The target was a NIPSNAP family protein from Actinomycetes: MLYEVREYMVIPGRLSTVIELFNEVTLGLFAKHEMDLVHIGRTWIGQESLNELVYTMRFNDLAEMESKWTAFLQDPEWIAAITAKEADGPLYQSIRRRLLDPGPFDVKAG

The starting binder was a nanobody (VHH) of 114 residues: QVQLVESGGGLVQAEGSLRLSCLVSGDVVSLFLMGWYRQAPGKQREFVARITADDTTYYADSVRGRFTISKDNSKKTLYLQMGSLQPEDTAVYYCRLDDFGMYWGQGTQVTVSS

Predicted starting complex, target first:
């Protein structure tokens, strides 16, 4: 089991468009491709507040992560959506990723 | 780790042509979605062209019919063939790769004189 934390640094003025993209298309595509979204939120307080969203995906292993992201990135619905949303310029300054192994921590299920 | 390096920019007269290249280096899973953007002085960066893994292309209205995006997967290189160049095409041109992450190049200057 692994977690992928994704930090989207949004270009100033584009956050509402990014939220729209996620709500209208991206979250549905996560469900379509059976991608397990653990949490998603906009950075409220922090260095990148108002211009960042952060979410975590859970995968069984690296092979599953690669397979499911590959299918997502090739989905014509996603390509059409990002192309339309970026017609007036890019949405993201950067995307940062980290892969977390939940071991060696013994976190009790709650 | 992943780097995008643009080249091929320069000074050209109106109605001229240029070909931009973007070399992708590092451990890249695939060239899933690549594109060109540009930024003129004092303006926001704008979309120019995009190419998908299966070679489907998209263009901004301002460049449709004049510019052609293409790629060579074996050379990890994205191209932008620019024809019928006009002074309003003057900008820094950036390539972008969308794989599992997202990467920008540092840009190459294109200047079109009248």
């Amino acid at each position: 089991m692994l977690y992928e934390v994704r930090e989207y640094m949004v270009i100033p003025g584009r956050l509402s468009t990014v939220i729209e993209l996620f709500n209208e298309v991206t979250l549905g595509l996560f469900a379509k491709h059976e991608m397990d979204l653990v949490h998603i939120g906009r950075t409220w307080i922090g260095q990148e507040s108002l211009n960042e969203l952060v979410y975590t995906m859970r995968f069984n292993d690296l092979a599953e992560m690669e397979s499911k992201w590959t299918a997502f990135l090739q989905d014509p619905e996603w390509i059409a959506a990002i192309t339309a949303k970026e017609a007036d310029g890019p949405l993201y300054q950067s995307i940062r990723r980290r892969l977390l192994d939940p071991g060696p921590f013994d976190v009790k299920a709650g | 780790q992943v780097q995008l390096v643009e080249s091929g920019g320069g000074l050209v007269q109106a109605e001229g042509s240029l070909r931009l290249s973007c070399l992708v280096s590092g451990d890249v899973v695939s060239l899933f979605l690549m594109g060109w953007y540009r930024q003129a002085p004092g303006k926001q960066r704008e979309f120019v062209a995009r190419i998908t893994a299966d070679d489907t292309t998209y263009y901004a209205d301002s460049v449709r019919g004049r510019f052609t995006i293409s790629k060579d997967n074996s050379k990890k290189t994205l191209y932008l063939q620019m024809g019928s160049l006009q002074p309003e095409d003057t900008a820094v041109y950036y390539c972008r790769l969308d794989d599992f992450g997202m990467y920008w190049g540092q840009g190459t200057q294109v200047t079109v004189s009248s």

The site combined a helical surface, running from target Glu66 to Glu86, with a loop around target Pro90 and Tyr92 and strands bearing target Arg6 and Ile95. The nanobody's CDR1 and CDR2 loops met the helical surface, CDR3 reached both helix and strand, and framework residues Tyr37, Arg45 and Trp104 gathered around target Pro90. Numbering is sequential along each chain and follows no antibody scheme.

All structures and outcomes were computed, with each effect inferred by comparing predicted interfaces, and nothing was measured. Each mutant was made from, and compared with, the best design so far, called the parent sequence.

## Mutant 1: Thr52Val

Thr52Val changed a CDR2 residue that lay against target Ile79. This mutant's predicted binding was far weaker than that of the parent sequence, which was retained. Valine still touched target Ile79, so the contacts did not explain the loss. The threonine hydroxyl may have helped shape the loop.

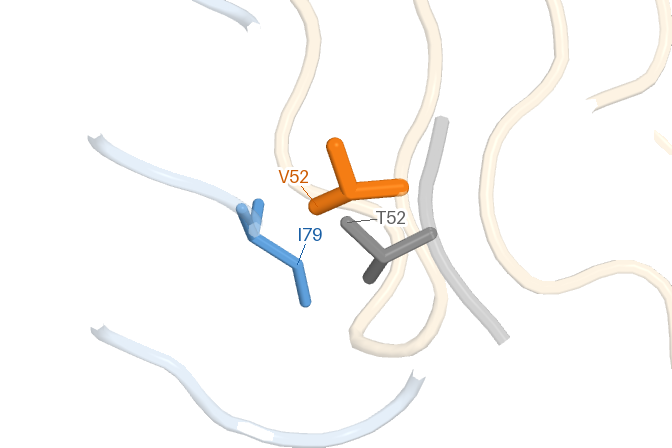
Thr52Val beside target Ile79, with the old side chain in gray, the new one in orange and the target in blue. Throughout, dashed lines are the polar contacts of just the one model drawn; the text goes by what most predictions agree on, which may be fewer bonds.

## Mutant 2: Arg50Tyr

Arg50Tyr replaced a CDR2 arginine that formed a hydrogen bond with target Thr83 and a salt bridge with target Glu86. It badly hurt predicted binding and was discarded. The mutant could not be placed reliably on the target. A rigid, neutral ring probably could not reproduce the polar contacts of the long, flexible arginine.

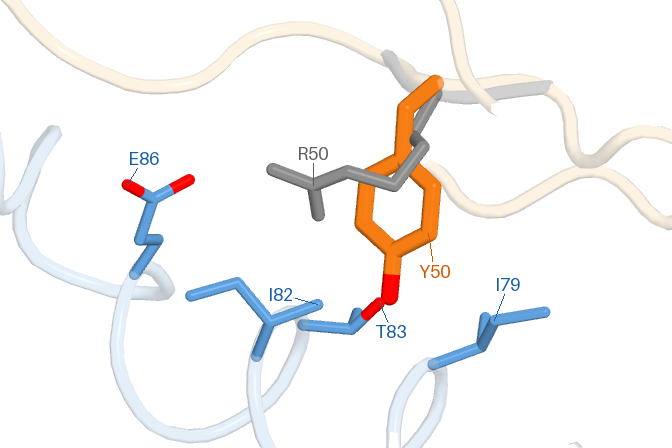
Arg50Tyr, overlaid on the parent's pose, with target Ile79, Ile82, Thr83 and Glu86.

## Mutant 3: Tyr58Gln

Tyr58Gln removed a CDR2 ring that rested on target Ile79 and Thr83. The mutation appeared to impair modelled binding severely, and the parent sequence stood. No dependable binding pose emerged, suggesting that this particular parent relied on the ring's packing against the helix.

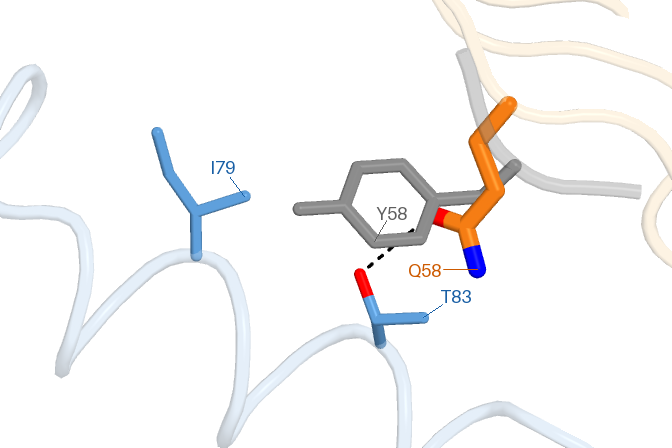
Tyr58Gln with target Ile79 and Thr83.

## Mutant 4: Phe100His

Phe100His altered a CDR3 residue that packed against target Glu66, Trp69 and Leu73 and made a backbone hydrogen bond to target Arg6. In the prediction, the mutant seemed to bind far less strongly than the parent sequence, and it was dropped.

Histidine kept the backbone bond, hydrogen-bonded to target Glu66 and reached target Arg97, but lost target Leu73. Binder Tyr37 also left target Pro90. The added polar bond probably could not repay the loss of hydrophobic character.

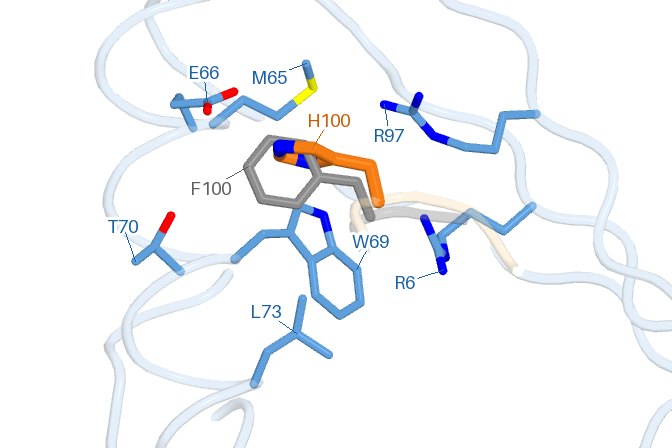
Phe100His among target Arg6, Glu66, Trp69, Leu73 and Arg97.

## Mutant 5: Gly101Asp and Met102Gly

In CDR3, Gly101Asp changed a residue that grazed target Arg97, and Met102Gly one that lay across target Tyr92, Ser94 and Ile95. The pair greatly weakened predicted binding and was not kept. The mutant's placement was uncertain. Losing the methionine's packing or restricting the loop at position 101 could each have been responsible.

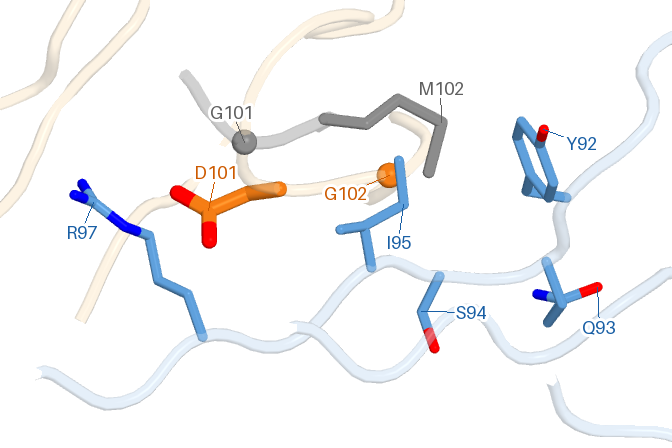
Gly101Asp and Met102Gly with target Tyr92, Ser94, Ile95 and Arg97.

## Mutant 6: Leu33Thr and Tyr58Trp

Leu33Thr shortened the CDR1 residue touching target Trp78, while Tyr58Trp enlarged the CDR2 ring on target Ile79 and Thr83. Computed binding was far weaker than that of the parent sequence, which stayed in place. With no trustworthy pose, the effect of a more polar residue 33 could not be separated from that of a bulkier residue 58.

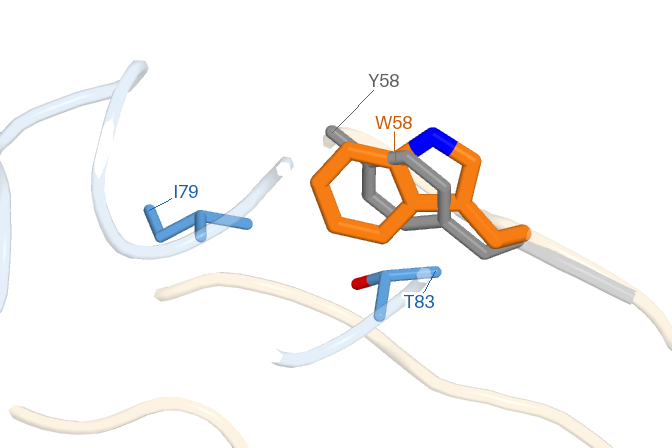
Tyr58Trp, overlaid on the parent's pose, with target Ile79 and Thr83.

## Mutant 7: Tyr58Leu and Phe100Leu

Tyr58Leu and Phe100Leu removed two binder rings, the first from target Ile79 and Thr83 and the second from target Glu66, Trp69 and Leu73. Together they hurt predicted binding severely and were set aside. No reliable pose was found, and this mutant alone could not show how much either mutation contributed.

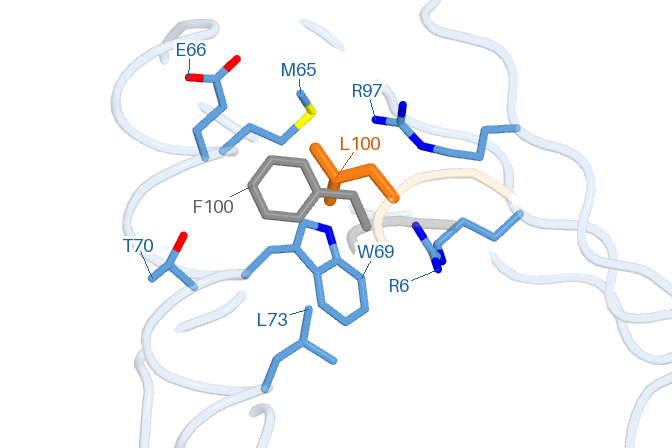
Phe100Leu with target Arg6, Glu66, Trp69, Leu73 and Arg97.

## Mutant 8: Asp98Tyr and Met102Leu

Asp98Tyr changed a CDR3 residue with no consistent target contact, and Met102Leu changed the one on target Tyr92, Ser94 and Ile95. The pair appeared to improve modelled binding, and both mutations entered the parent sequence.

Tyr98 settled against target Trp78, Ile82 and Tyr92. Leu102 kept target Tyr92 and Ile95 but not Ser94, and binder Phe32 gained target Gln74. The likeliest explanation was that a ring now covered a hydrophobic patch between the target's helix and loop, although neither mutation was tested alone.

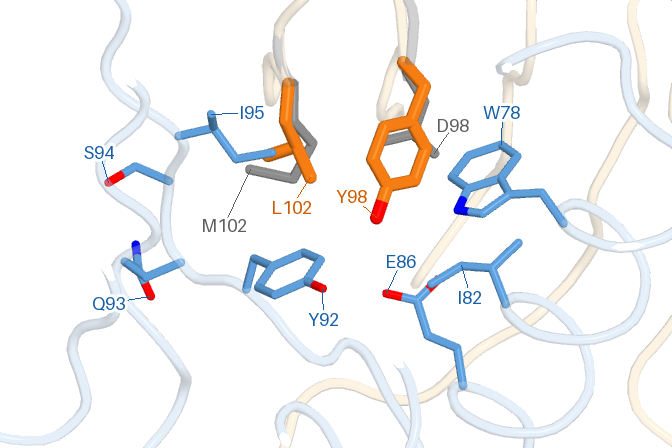
Asp98Tyr and Met102Leu with target Trp78, Ile82, Tyr92 and Ile95.

## Mutant 9: Tyr58Gln

Tyr58Gln was tried again in the new parent sequence, where the ring rested only on target Thr83. The mutant seemed to bind more strongly in the prediction and became the parent sequence.

Gln58 only brushed target Thr83, while binder Leu33 and Arg50 now packed against that residue and binder Tyr37 reached target Gly89. Target Glu86 lost its hydrogen bond with binder Tyr37 and its salt bridge with binder Arg50, and binder Arg45 left target Pro90. The same mutation had been very costly in mutant 3, so the revised CDR3 may have anchored the nanobody well enough to let it resettle without the ring.

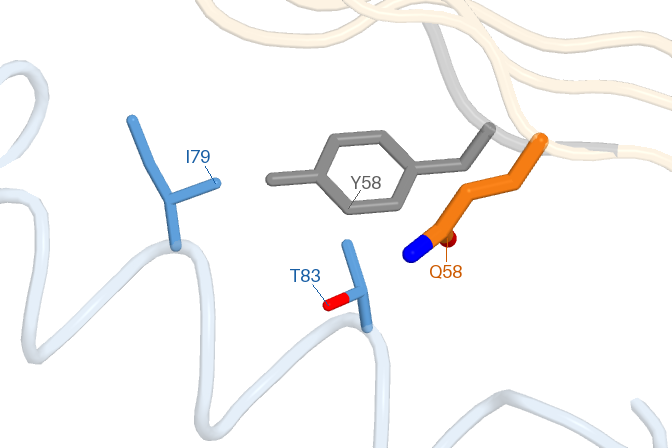
Tyr58Gln beside target Ile79 and Thr83.

## Mutant 10: Phe32Leu

Phe32Leu replaced the CDR1 ring lying on target Thr70, Leu73 and Gln74. This mutation weakened predicted binding and was not kept. Leucine touched the same residues, perhaps less fully than the broad ring. Elsewhere, hydrogen bonds around target Thr83 and Glu86 rearranged, binder Leu33 left target Thr83, and binder Tyr37 left target Gly89.

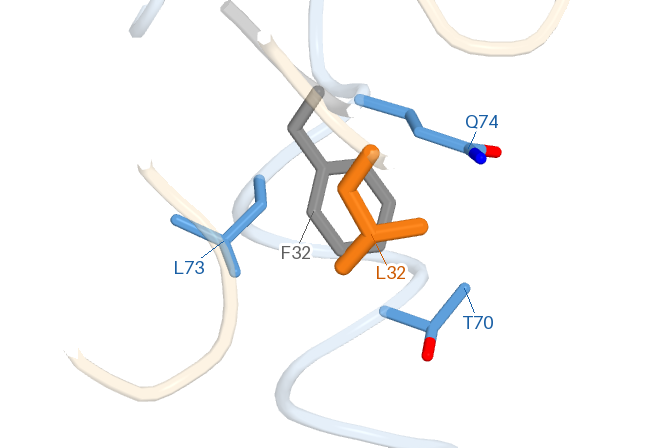
Phe32Leu with target Thr70, Leu73 and Gln74.

## Mutant 11: Asp99Asn

Asp99Asn neutralized a CDR3 residue that only skimmed target Leu73. Predicted binding was on par with that of the parent sequence, which kept its aspartate. Asparagine made the same glancing contact, and binder Leu102 picked up target Ser94. The charge at this peripheral position apparently mattered little.

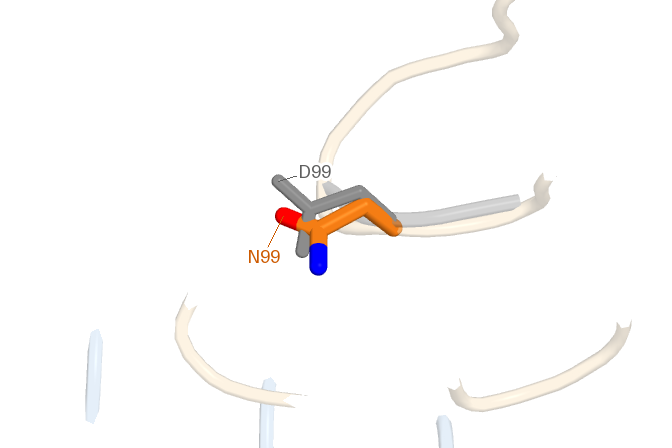
Asp99Asn, with no target residue near enough to be drawn.

## Mutant 12: Leu31Asp and Tyr98Asp

Leu31Asp changed a CDR1 residue with no stable target contact. Tyr98Asp removed the CDR3 ring that lay on target Trp78, Ile82 and Tyr92 and by now hydrogen-bonded to target Glu86. The pair badly hurt computed binding and was discarded.

Asp31 found no steady partner, and Asp98 scarcely reached target Trp78. Binder Tyr37 and Arg50 regained polar bonds to target Glu86 without rescuing the design. Uncovering the hydrophobic patch was a plausible cause, though the new charge in CDR1 may have contributed.

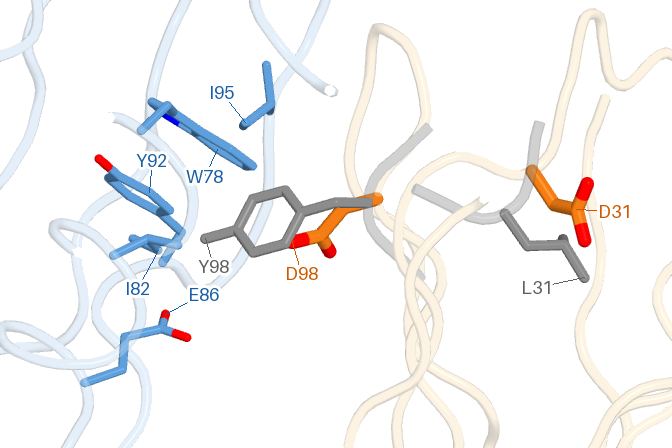
Leu31Asp and Tyr98Asp with target Trp78, Ile82, Glu86 and Tyr92.

## Mutant 13: Leu102Asn

Leu102Asn put an amide in place of the CDR3 leucine on target Tyr92 and Ile95. It appeared to impair predicted binding sharply, so leucine stayed. Asparagine held target Ile95 but lost target Tyr92, and contacts shifted at binder Leu33, Tyr37 and Arg50. Since the two side chains are similar in size, polarity against a nonpolar surface was the likely problem.

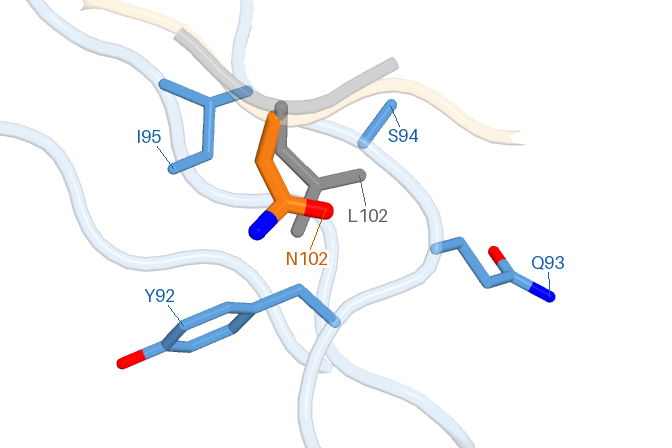
Leu102Asn with target Tyr92, Gln93, Ser94 and Ile95.

## Mutant 14: Phe32Arg and Phe100Leu

Phe32Arg replaced the CDR1 ring on target Thr70, Leu73 and Gln74, and Phe100Leu the CDR3 ring on target Glu66, Trp69 and Leu73. As modelled, the mutant seemed to bind far less strongly than the parent sequence, and it was dropped.

Arg32 hydrogen-bonded to target Thr70 but lost target Gln74. Leu100 kept the backbone bond to target Arg6 and lay against target Trp69 and Arg97, while binder Tyr98 lost its bond to target Glu86. A charge beside target Leu73 may have been costly, but the pair did not isolate it.

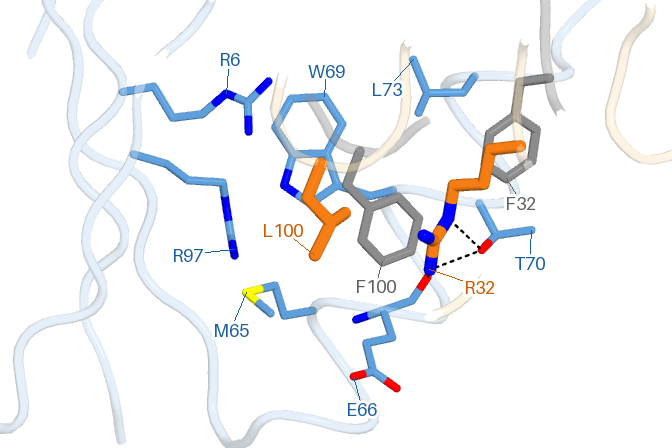
Phe32Arg and Phe100Leu with target Arg6, Trp69, Thr70, Leu73 and Arg97.

## Mutant 15: Phe32Tyr and Leu33Phe

In CDR1, Phe32Tyr added a hydroxyl to the ring on target Thr70, Leu73 and Gln74, and Leu33Phe enlarged the residue on target Trp78 and Thr83. These mutations greatly weakened predicted binding, and neither was kept.

Tyr32 retained its packing and hydrogen-bonded to target Thr70. Phe33 traded target Thr83 for Ile82, and binder Tyr98 lost its bond to target Glu86. Phe33 may have crowded binder Tyr98, which used the same patch, though the hydroxyl could also have been at fault.

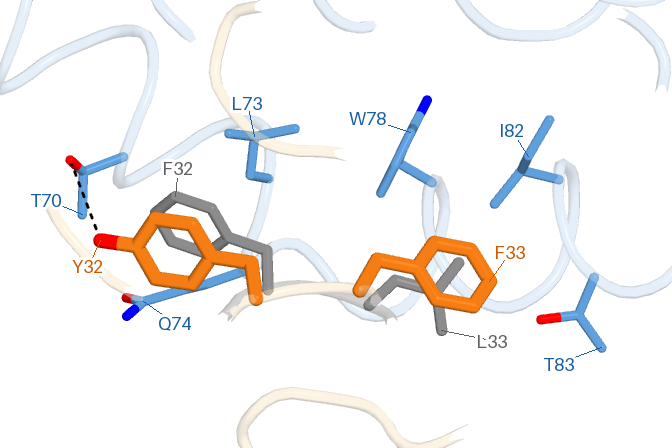
Phe32Tyr and Leu33Phe with target Thr70, Leu73, Gln74, Trp78, Ile82 and Thr83.

## Mutant 16: Phe32Gln

Phe32Gln exchanged the CDR1 ring on target Thr70, Leu73 and Gln74 for a flexible polar chain. Modelled binding was far weaker than that of the parent sequence, which was retained. Glutamine touched target Leu73 and hydrogen-bonded to target Gln74 but lost target Thr70, and the bonds around target Glu86 rearranged. Given the milder loss with leucine, this position seemed to reward broad nonpolar packing.

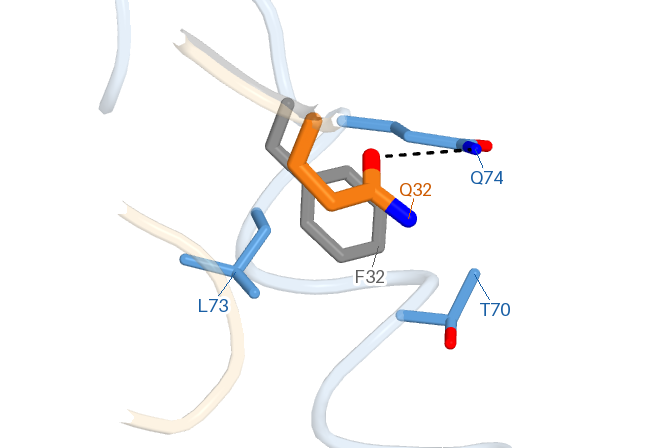
Phe32Gln with target Thr70, Leu73 and Gln74.

## Mutant 17: Ser30Gly

Ser30Gly removed a CDR1 side chain that had no lasting contact with the target. It helped predicted binding and was carried into the parent sequence. Glycine made no steady contact either, so the contacts left the gain unexplained. Its backbone freedom may have eased the loop's conformation.

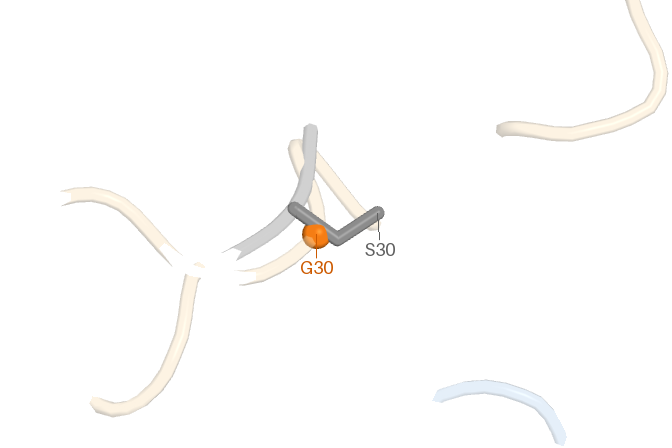
Ser30Gly, with no target residue close enough to be shown.

## Mutant 18: Phe100Leu

Phe100Leu, this time alone, replaced the CDR3 ring on target Glu66, Trp69 and Leu73. It appeared to have essentially no effect on predicted binding, and the parent sequence kept phenylalanine.

Leucine preserved the backbone bond to target Arg6 and packed against target Trp69 and Arg97. Set beside the histidine result, this suggested that hydrophobicity mattered more than aromaticity. It also pointed to Tyr58Leu and Phe32Arg as the likelier liabilities in mutants 7 and 14, although those had different parents.

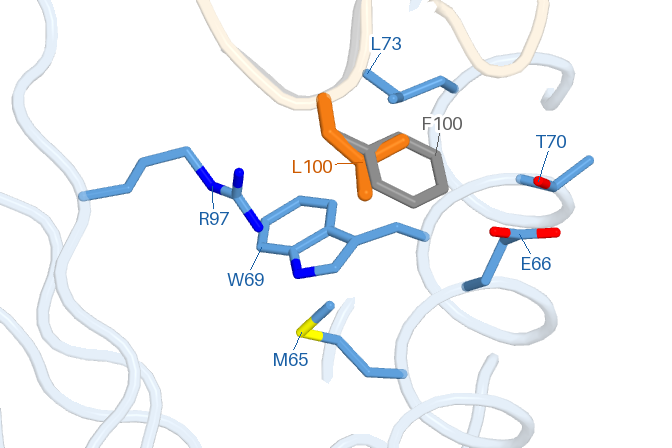
Phe100Leu among target Glu66, Trp69, Leu73 and Arg97.

## The resulting design

The best design was mutant 17, which carried Ser30Gly, Tyr58Gln, Asp98Tyr and Met102Leu: QVQLVESGGGLVQAEGSLRLSCLVSGDVVGLFLMGWYRQAPGKQREFVARITADDTTQYADSVRGRFTISKDNSKKTLYLQMGSLQPEDTAVYYCRLYDFGLYWGQGTQVTVSS

It was predicted to bind far better than the starting nanobody, and its interface was modelled with confidence.

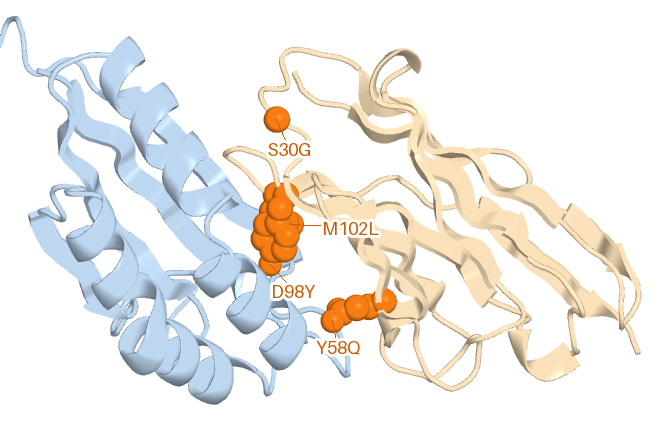
The whole final complex, with the target in pale blue, the binder in pale orange and the side chains that differ from the start as orange spheres.

The predictions favored hydrophobic coverage by CDR3 and CDR1. That meant binder Tyr98 on target Trp78, Ile82 and Tyr92, together with a nonpolar residue such as Leu102 on target Tyr92 and Ile95. Binder position 100 accepted phenylalanine or leucine beside target Trp69, whereas position 32 did best with phenylalanine on target Thr70, Leu73 and Gln74. Binder Leu33 was changed only in pairs, both unfavorable.

Around this core, binder Arg50, Arg96 and Tyr98 made polar bonds to target Glu86, and framework Tyr37 and Trp104 covered target Pro90, although positions 37, 96 and 104 were never varied. The predictions also favored keeping binder Arg50 and Thr52 and placing glycine at position 30. Glutamine at 58 was favored only after CDR3 had changed.

The main thing to avoid, by these predictions, was a polar or charged side chain in place of the nonpolar ones at binder positions 32, 100 and 102. Every mutant carrying one fared far worse, even when it added a hydrogen bond to the target.